A protein surface crowded with arginine and lysine poses an awkward chemical problem: these side chains end in charges that need water or a polar partner, yet their long stems are nonpolar. Such a surface was the site addressed here, on a type II toxin-antitoxin system HigB family toxin from Truepera. The binder was a nanobody. All structures and effects on binding described below were computed, and none was measured in a laboratory.

Target sequence: MNVVAPRTLRAFWEKHPHAETPLRDWLKLMQGSSFTNFSKLREVFPSADYVAAQELSIFNIGGNKYRLVTFIRYTSQTVFIKRVMTHAEYTRWNAQRRP

Starting nanobody sequence: QVQLVESGGGSVQAGGSLRLSCAASGSDGRLFAMGWFRQAPGKEREGVAALEVFGGPPYYADSVKGRFTVSLDNAKNTVYLQMNSLKPEDTALYYCAARDVDTGGALDPENYDYWGQGTQVTVSA

The predicted pose of the binder on its target:
């Protein structure tokens, strides 16, 4: 799939050096894959969550340490990286997320 | 190509109210955030208010907290700025801005990729 805005990954791991390897591994796997829908994506990323109200696909990175928030347009095979967070940041953000 | 169209600017007396609107079109990847910035003559552009499209608390400059309210209609990709208790110091050219990723501080103009043409707000004493 085509991954847009990978600069967000670099900005995050510059502050969180232990995130670099798992984020690079995620990026490589995503770029080398082609998914037609979220169900097929979950066969490769079984811990991924889908937020239907915002159409977000959320990945666990580095075990449970980090969250990667994306928007995926399957028709164009494109993944838009929106934000990378620590688990604590994600918990606060998700509690305040619009329903 | 993302286009931003502002409306609702004008002239009011101090203590008055205005509501700005900004509609976004042409986003292929769904926007991350939208916000309002302003620039008075001879001053640098400063952040006023911003919202993340997917949720979270609004961001406000200290100078507008309690007077201005930012809101977002996701169905229309439209951000609003309700400006109450306006002061002469609020006189500026108001810009709508948008970004498609989280690149840093929500009220820093350098973190926004798309800009409107601006709408003038003038507050007379």
């Amino acid at each position: 799939m085509n991954v847009v805005a990978p600069r967000t990954l670099r900005a995050f791991w510059e502050k969180h050096p232990h995130a670099e390897t798992p984020l690079r591994d995620w990026l490589k796997l995503m770029q080398g894959s082609s998914f037609t829908n979220f169900s097929k994506l979950r066969e490769v990323f079984p811990s991924a969550d889908y937020v239907a109200a915002q159409e977000l696909s959320i990945f666990n990175i580095g075990g449970n340490k980090y969250r990667l928030v994306t928007f995926i347009r399957y028709t164009s095979q494109t993944v838009f990286i929106k934000r990378v967070m620590t688990h604590a940041e994600y918990t606060r953000w998700n509690a305040q997320r619009r329903p | 190509q993302v286009q931003l169209v502002e409306s609702g600017g004008g002239s009011v007396q101090a203590g008055g109210s205005l509501r700005l609107s900004c509609a976004a079109s042409g986003s292929d990847g769904r926007l991350f955030a939208m916000g309002w910035f302003r620039q008075a003559p001879g001053k640098e552009r400063e952040g006023v208010a911003a919202l993340e499209v997917f949720g979270g608390p609004p961001y406000y400059a200290d100078s507008v907290k309690g007077r201005f309210t930012v809101s977002l209609d996701n169905a229309k990709n439209t951000v609003y700025l309700q400006m109450n208790s306006l002061k002469p110091e609020d006189t500026a050219l108001y810009y709508c801005a948008a970004r498609d990723v989280d690149t840093g501080g929500a009220l820093d103009p350098e973190n926004y990729d798309y800009w409107g043409q601006g709408t003038q707000v003038t507050v007379s004493a």

Residues were numbered sequentially along each chain, without an antibody numbering scheme. In the starting model, the nanobody's three binding loops (CDR1, CDR2 and CDR3) all reached target Lys82, a strand residue next to Arg83. Each new design was made from the best design so far and compared with it, beginning with the starting nanobody.

Checked in silico, F32A with V53I looked like a step down in binding. Binder Phe32 in CDR1 had rested against target Lys82 and Arg83, whereas binder Val53 in CDR2 had only grazed target Arg98. The variant could not be placed reliably. Losing a ring that covered nonpolar stems was a plausible cause, though the two replacements were not separated.

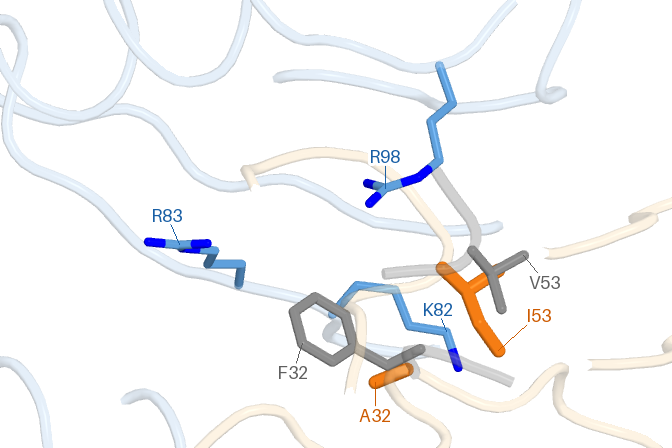
F32A and V53I near target Lys82, Arg83 and Arg98, with old side chains in gray, new ones in orange and target residues in blue. Here and below, any dashes link polar atoms that lie close in one sampled model; the text goes by what most predictions agree on, which may be fewer bonds.

The variant with G55H, T103N and D113Y was expected to bind less tightly than the best design so far. Binder Gly55 in CDR2 had lightly touched target Trp93 and the stretch from Gln96 to Arg98, while binder Thr103 and Asp113 in CDR3 had skirted target Arg7. No dependable arrangement emerged, and such faint contacts did not explain why.

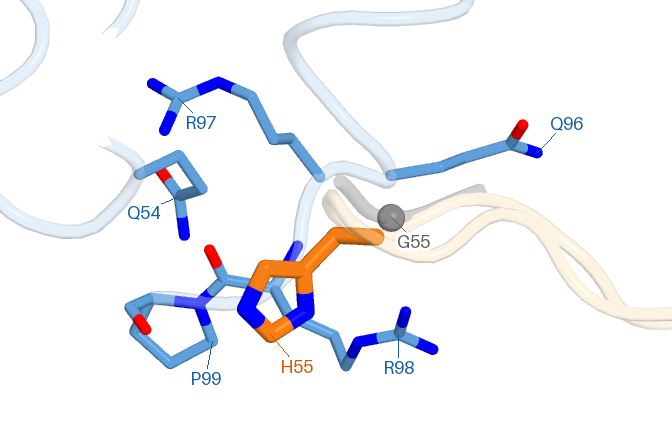
G55H laid onto the earlier design's pose, near target Gln54, Gln96, Arg97 and Arg98.

For V53E with D102T, the prediction was weaker binding. Binder Asp102 in CDR3 had formed a backbone-to-backbone hydrogen bond with target Lys82, and had both packed and formed a salt bridge with target Arg83. Threonine removed that charge, while glutamate added one at a marginal position near target Arg98. The complex became uncertain, and either replacement could have been responsible.

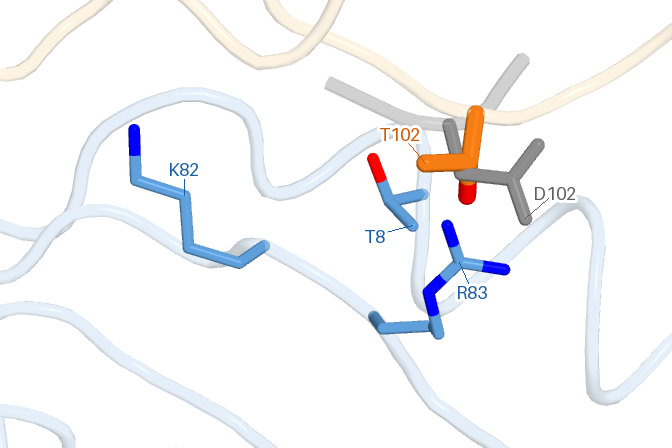
D102T with target Thr8, Lys82 and Arg83.

Introducing D28Y and T103Y decreased the predicted affinity. Binder Asp28 in CDR1 had held target Arg73 through a backbone hydrogen bond and a salt bridge, the latter impossible for tyrosine. The second tyrosine added bulk near target Arg7. Without a trustworthy model, lost charge could not be distinguished from crowding.

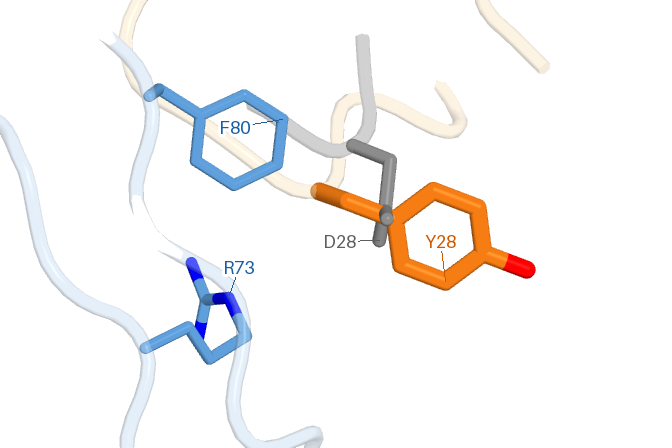
D28Y with target Arg73 and Phe80.

In silico, the combination of G29V, G55N and D102S appeared to weaken binding. The backbone of binder Gly29 in CDR1 had hydrogen-bonded to target Lys82. Replacing two glycines may have restricted the loops, and serine gave up the charge facing target Arg83, but the binding geometry remained unresolved.

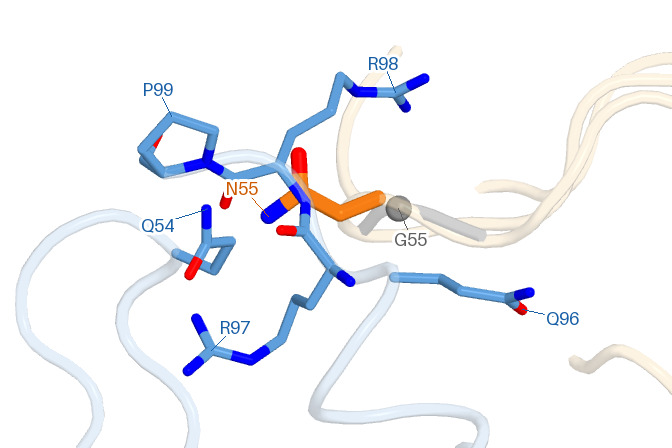
G55N superimposed on the earlier design's pose, near target Gln54, Gln96, Arg97 and Arg98.

The F54R variant was expected to hold the target less tightly than the best design so far. Binder Phe54 in CDR2 had packed against target Gln54, Leu56 and Lys82, and arginine alone was enough to leave the docking in doubt. This suggested that a partly nonpolar patch beside a lysine suited an aromatic ring better than another positive charge.

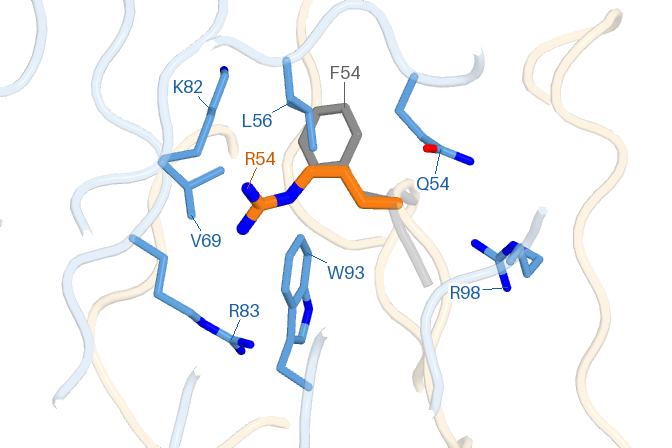
F54R laid onto the earlier design's pose, among target Gln54, Leu56, Lys82 and Arg83.

With V53T, G55L and G56S, the computed binding was poorer. All three lay in CDR2, where the backbone of binder Gly56 had hydrogen-bonded to that of target Gln96. No convincing complex was obtained. Glycine permits backbone angles that other residues resist, so the loop may have lost a useful shape.

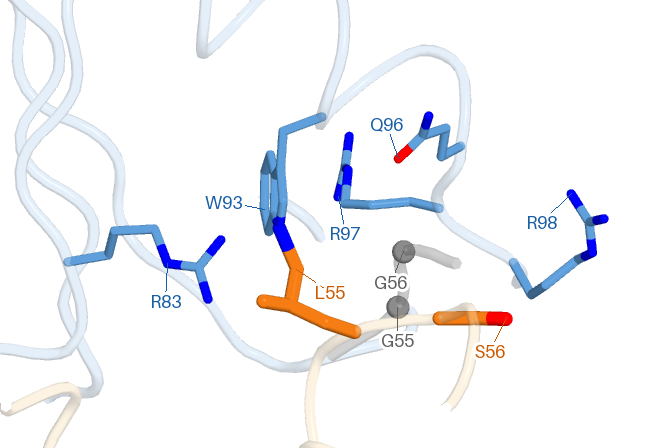
G55L and G56S near target Trp93, Gln96, Arg97 and Arg98.

Introducing F32T and G55Y lowered the modelled affinity. Threonine offered much less surface to target Lys82 and Arg83 than binder Phe32 had, and tyrosine put a large ring where binder Gly55 had brushed target Trp93 and Gln96. The placement was unreliable, as with earlier designs that altered either position.

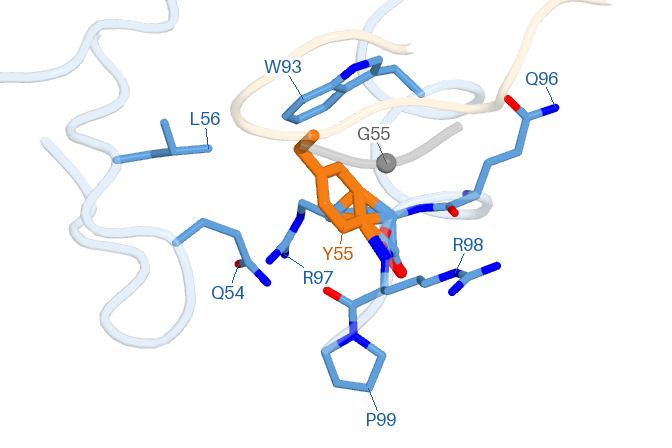
G55Y near target Trp93, Gln96, Arg97 and Arg98.

Evaluated computationally, D28L looked like a downgrade. Leucine resembles aspartate in shape but could not keep its salt bridge with target Arg73, and the variant found no well-defined position. Because this replacement stood alone, it supported a role for the carboxylate of binder Asp28, at least in the starting interface.

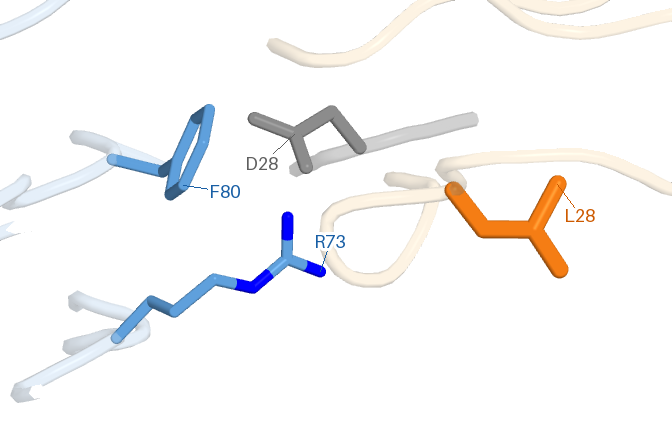
D28L with target Arg73 and Phe80.

The R30G and D100R variant was predicted to bind less tightly than the best design so far. Binder Arg30 in CDR1 had packed on target Phe71 and hydrogen-bonded to the backbone of target Gln54. Its own backbone, like that of binder Asp100 in CDR3, had bonded to target Lys82. Glycine removed packing surface and the new arginine brought positive charge toward a lysine, either of which might explain the unsettled model.

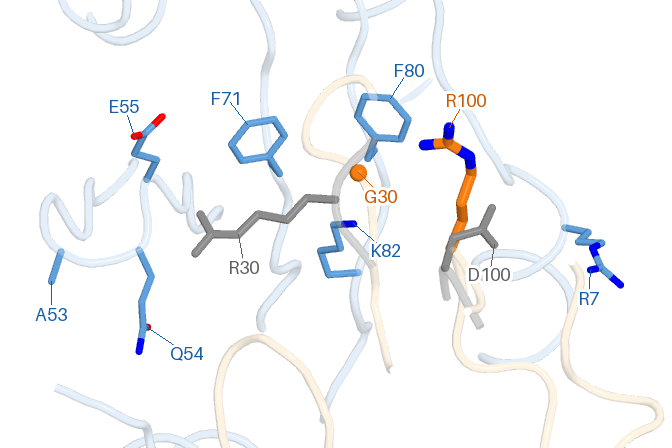
R30G and D100R near target Arg7, Gln54, Phe71 and Lys82.

For D102Y, the prediction was much stronger binding. Binder Tyr102 kept the backbone hydrogen bond with target Lys82 and the packing on target Arg83, while giving up the salt bridge. Its neighbor, binder Val101, gained packing on target Thr8 and Lys82. Meanwhile, binder Glu52 lost its salt bridge with target Arg83, and binder Gly56 its bond to target Gln96.

An aromatic face can lie along an arginine without the cost of stripping water from a carboxylate, which may have outweighed the lost ion pairs. This became the best design so far, and Tyr102 was carried forward.

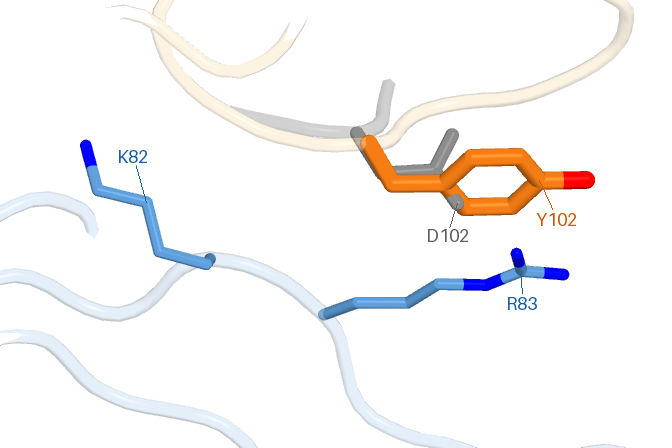
D102Y with target Lys82 and Arg83.

Introducing R30G and Y102P sharply decreased the predicted affinity. Binder Arg30 had by then added a salt bridge with target Glu55, which glycine could not retain. Proline removed the aromatic ring from target Arg83 and, lacking an amide hydrogen, may have disturbed backbone pairing with target Lys82. The complex could not be modelled with confidence.

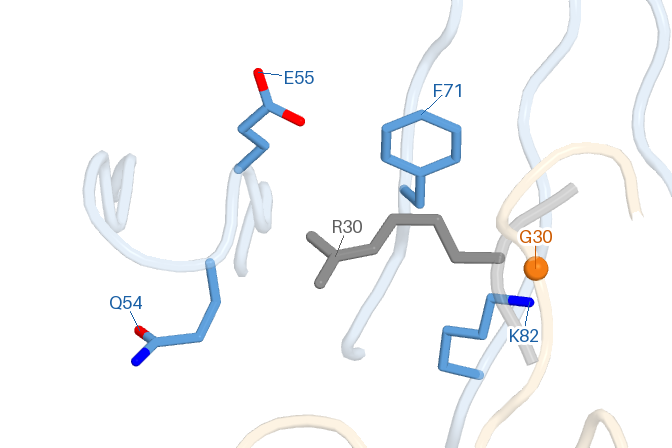
R30G superimposed on the earlier design's pose, near target Gln54, Glu55, Phe71 and Lys82.

Checked in silico, P57F, V101P and Y102R together looked like a major setback. Binder Pro57 in CDR2 had leaned on target Gln96, and binder Val101 on target Thr8 and Lys82. The replacements moved a backbone constraint from CDR2 to CDR3 and put arginine where tyrosine had faced target Arg83. Strain and repulsion were both possible, but no reliable structure was available to decide.

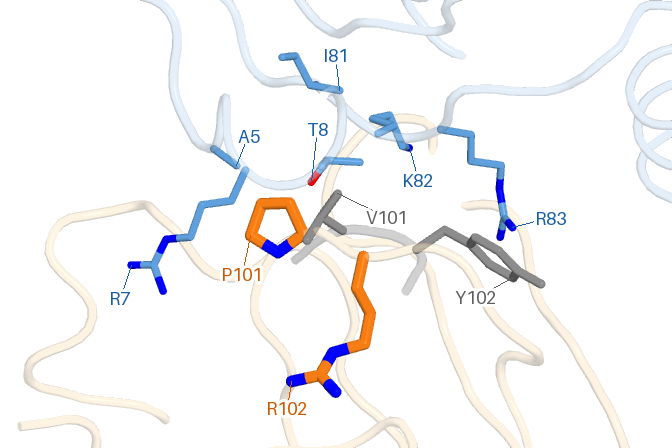
V101P and Y102R near target Arg7, Thr8, Lys82 and Arg83.

The G29E and Y102T variant was expected to bind far less tightly than the best design so far. Binder Gly29 had been in only glancing contact with target Arg73, Phe80 and Lys82. The docking became doubtful, perhaps because glutamate fitted poorly beside target Phe80, or because threonine covered less of target Arg83 than tyrosine had.

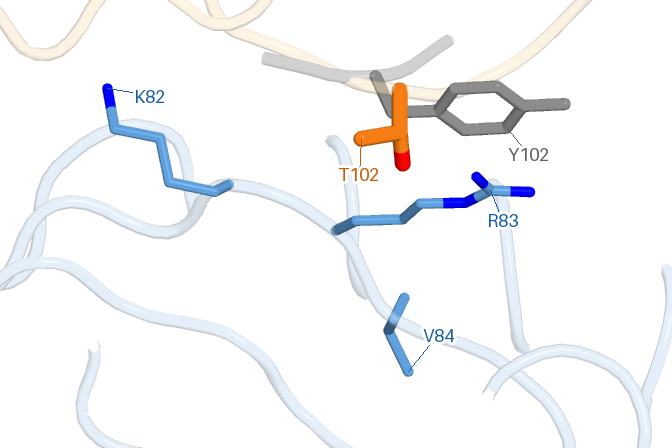
Y102T laid onto the earlier design's pose, beside target Lys82, Arg83 and Val84.

With F32W and V101D, the computed binding was stronger. Binder Trp32 kept the packing on target Lys82 and Arg83 and also reached target Trp93. Binder Asp101 still lay against target Lys82, but now formed a salt bridge with Arg7 and a hydrogen bond with Thr8, both in a target helix. Binder Asp113 also paired with target Arg7 and binder Thr103 packed on target Ala11, although binder Phe54 lost its packing on target Lys82.

The larger ring appeared to span more surface, and the carboxylate to satisfy polar groups that valine could not. Their separate contributions were unknown, and both were carried forward in the new best design so far.

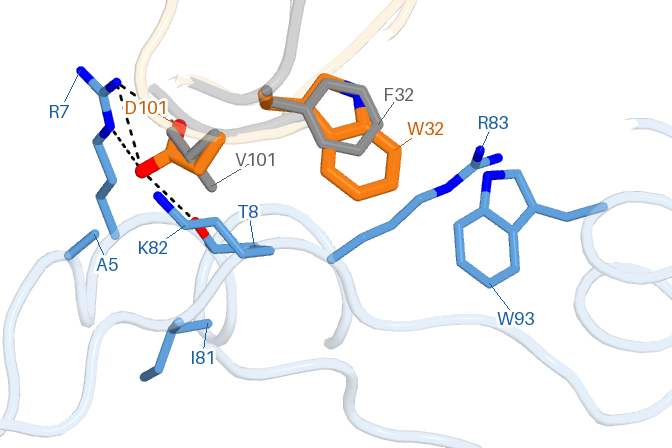
V101D and F32W among target Arg7, Thr8, Lys82, Arg83 and Trp93.

Introducing G29A, R30P and L51D increased the predicted affinity. Binder Ala29 traded a backbone hydrogen bond with target Lys82 for packing on target Phe71 and Phe80. Binder Pro30 gave up arginine's bond to target Gln54, but kept the packing on target Phe71 and the backbone bond to target Lys82. In CDR2, binder Leu51 had made no stable contact, whereas Asp51 formed a salt bridge with target Arg98. The backbones of binder Phe54 and Gly56 gained bonds to those of target Arg98 and Gln96, respectively, while binder Glu52 lost its hydrogen bond to target Trp93.

Compact nonpolar residues plausibly suited the phenylalanine patch, and the new charge may have secured the target's terminal loop. None could be credited alone, and all three were carried forward in the new best design so far.

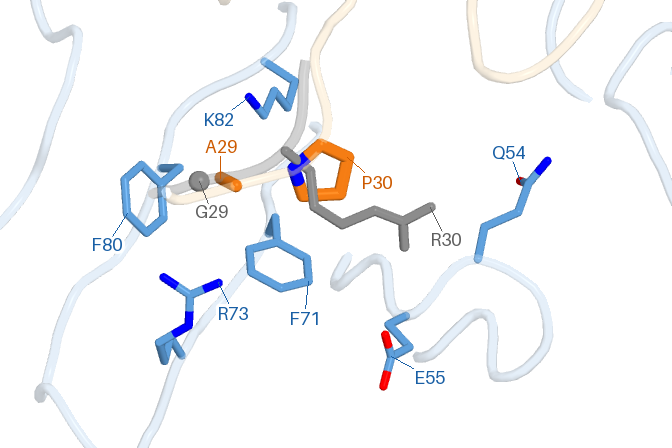
R30P and G29A near target Gln54, Phe71, Phe80 and Lys82.

In silico, W32F, F54N and D101S together appeared to weaken binding greatly. These replacements shrank the ring that had reached target Trp93, removed the ring resting on target Gln54 and Leu56, and neutralized the charge paired with target Arg7. No credible complex remained, possibly because all three loops lost support at once.

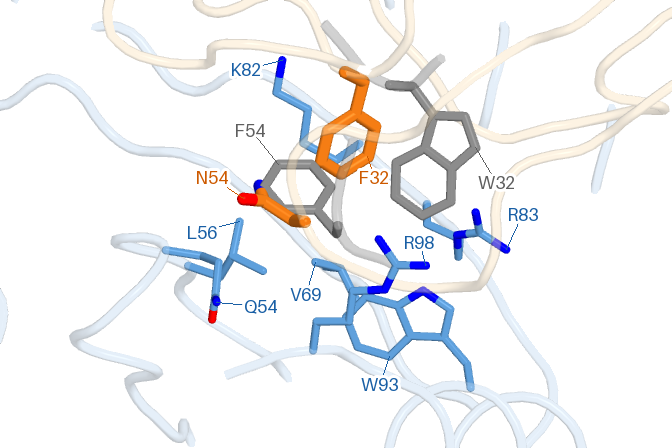
F54N and W32F among target Gln54, Leu56, Lys82, Arg83 and Trp93.

The P30F and W32Y variant was predicted to bind much less tightly than the best design so far. Phenylalanine released the backbone constraint of binder Pro30 and added bulk beside target Phe71, while tyrosine offered less surface than binder Trp32 to target Lys82, Arg83 and Trp93. The uncertain placement suggested that aromatic character alone was insufficient here.

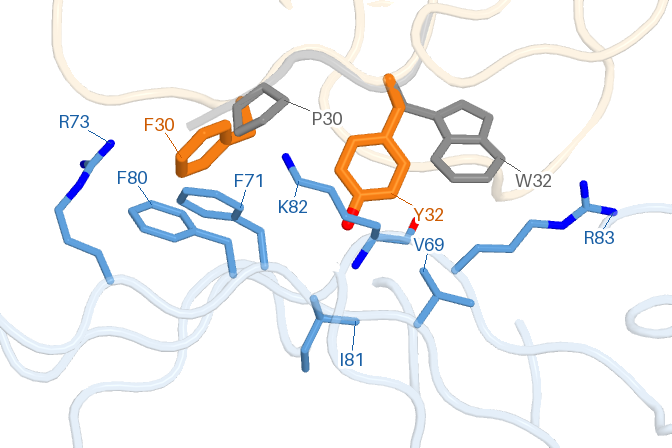
W32Y and P30F superimposed on the earlier design's pose, near target Phe71, Phe80, Lys82 and Arg83.

For G56S with Y102Q, the prediction was much weaker binding. Binder Ser56 lost glycine's backbone bond and only brushed target Gln96, whereas binder Gln102 retained both the bond to target Lys82 and the packing on target Arg83. Binder Asp28 lost its packing on target Phe80, and binder Thr103 shifted from target Arg7 to Thr8. These modest changes did not fully explain the large decline, though glutamine may have been a poorer surface for arginine than tyrosine.

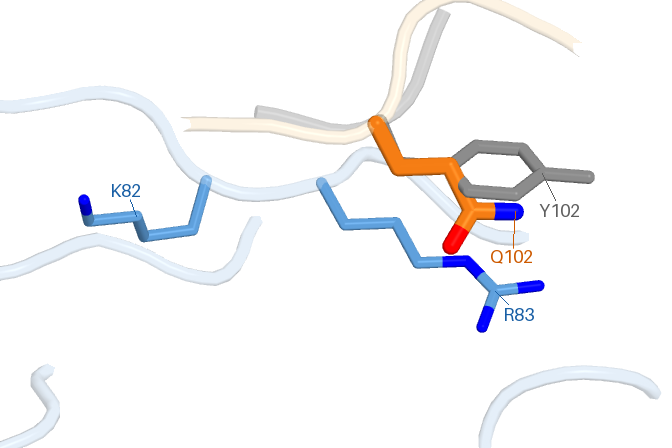
Y102Q with target Lys82 and Arg83.

The best design overall carried G29A, R30P, F32W, L51D, V101D and D102Y. It was predicted to bind far better than the starting nanobody, and its interface was modelled with confidence.

Final nanobody sequence: QVQLVESGGGSVQAGGSLRLSCAASGSDAPLWAMGWFRQAPGKEREGVAADEVFGGPPYYADSVKGRFTVSLDNAKNTVYLQMNSLKPEDTALYYCAARDDYTGGALDPENYDYWGQGTQVTVSA

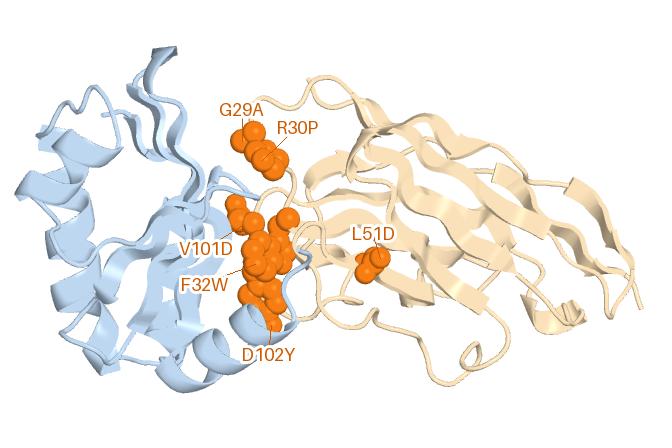
The whole final complex, with the target in pale blue, the binder in pale orange and side chains that differ from the start as orange spheres.

Taken together, the predictions favored aromatic cover over the center of this site and acidic partners around its edge. Target Lys82 and Arg83 were best served by binder Trp32 and Tyr102, with backbone hydrogen bonds to Lys82 from binder positions 30, 100 and 102. Tyr102 was the only gain traced to a single replacement. At the edge, the favored design set binder Asp101 and Asp113 against target Arg7, and binder Asp51 against target Arg98. It placed compact Ala29 and Pro30 on the target's phenylalanine patch and kept Phe54 on target Leu56. Binder Asp28 also appeared worth keeping, although in the final model it met target Arg73 through its backbone and packed on target Phe80, without the original salt bridge.

The predictions disfavored arginine at binder position 54 and leucine at position 28. With less certainty, because the replacements came in groups, they also argued against smaller side chains at position 32, nonaromatic ones at 102, glycine at 30, arginine at 100, and any of the side chains tried in place of Gly55 and Gly56.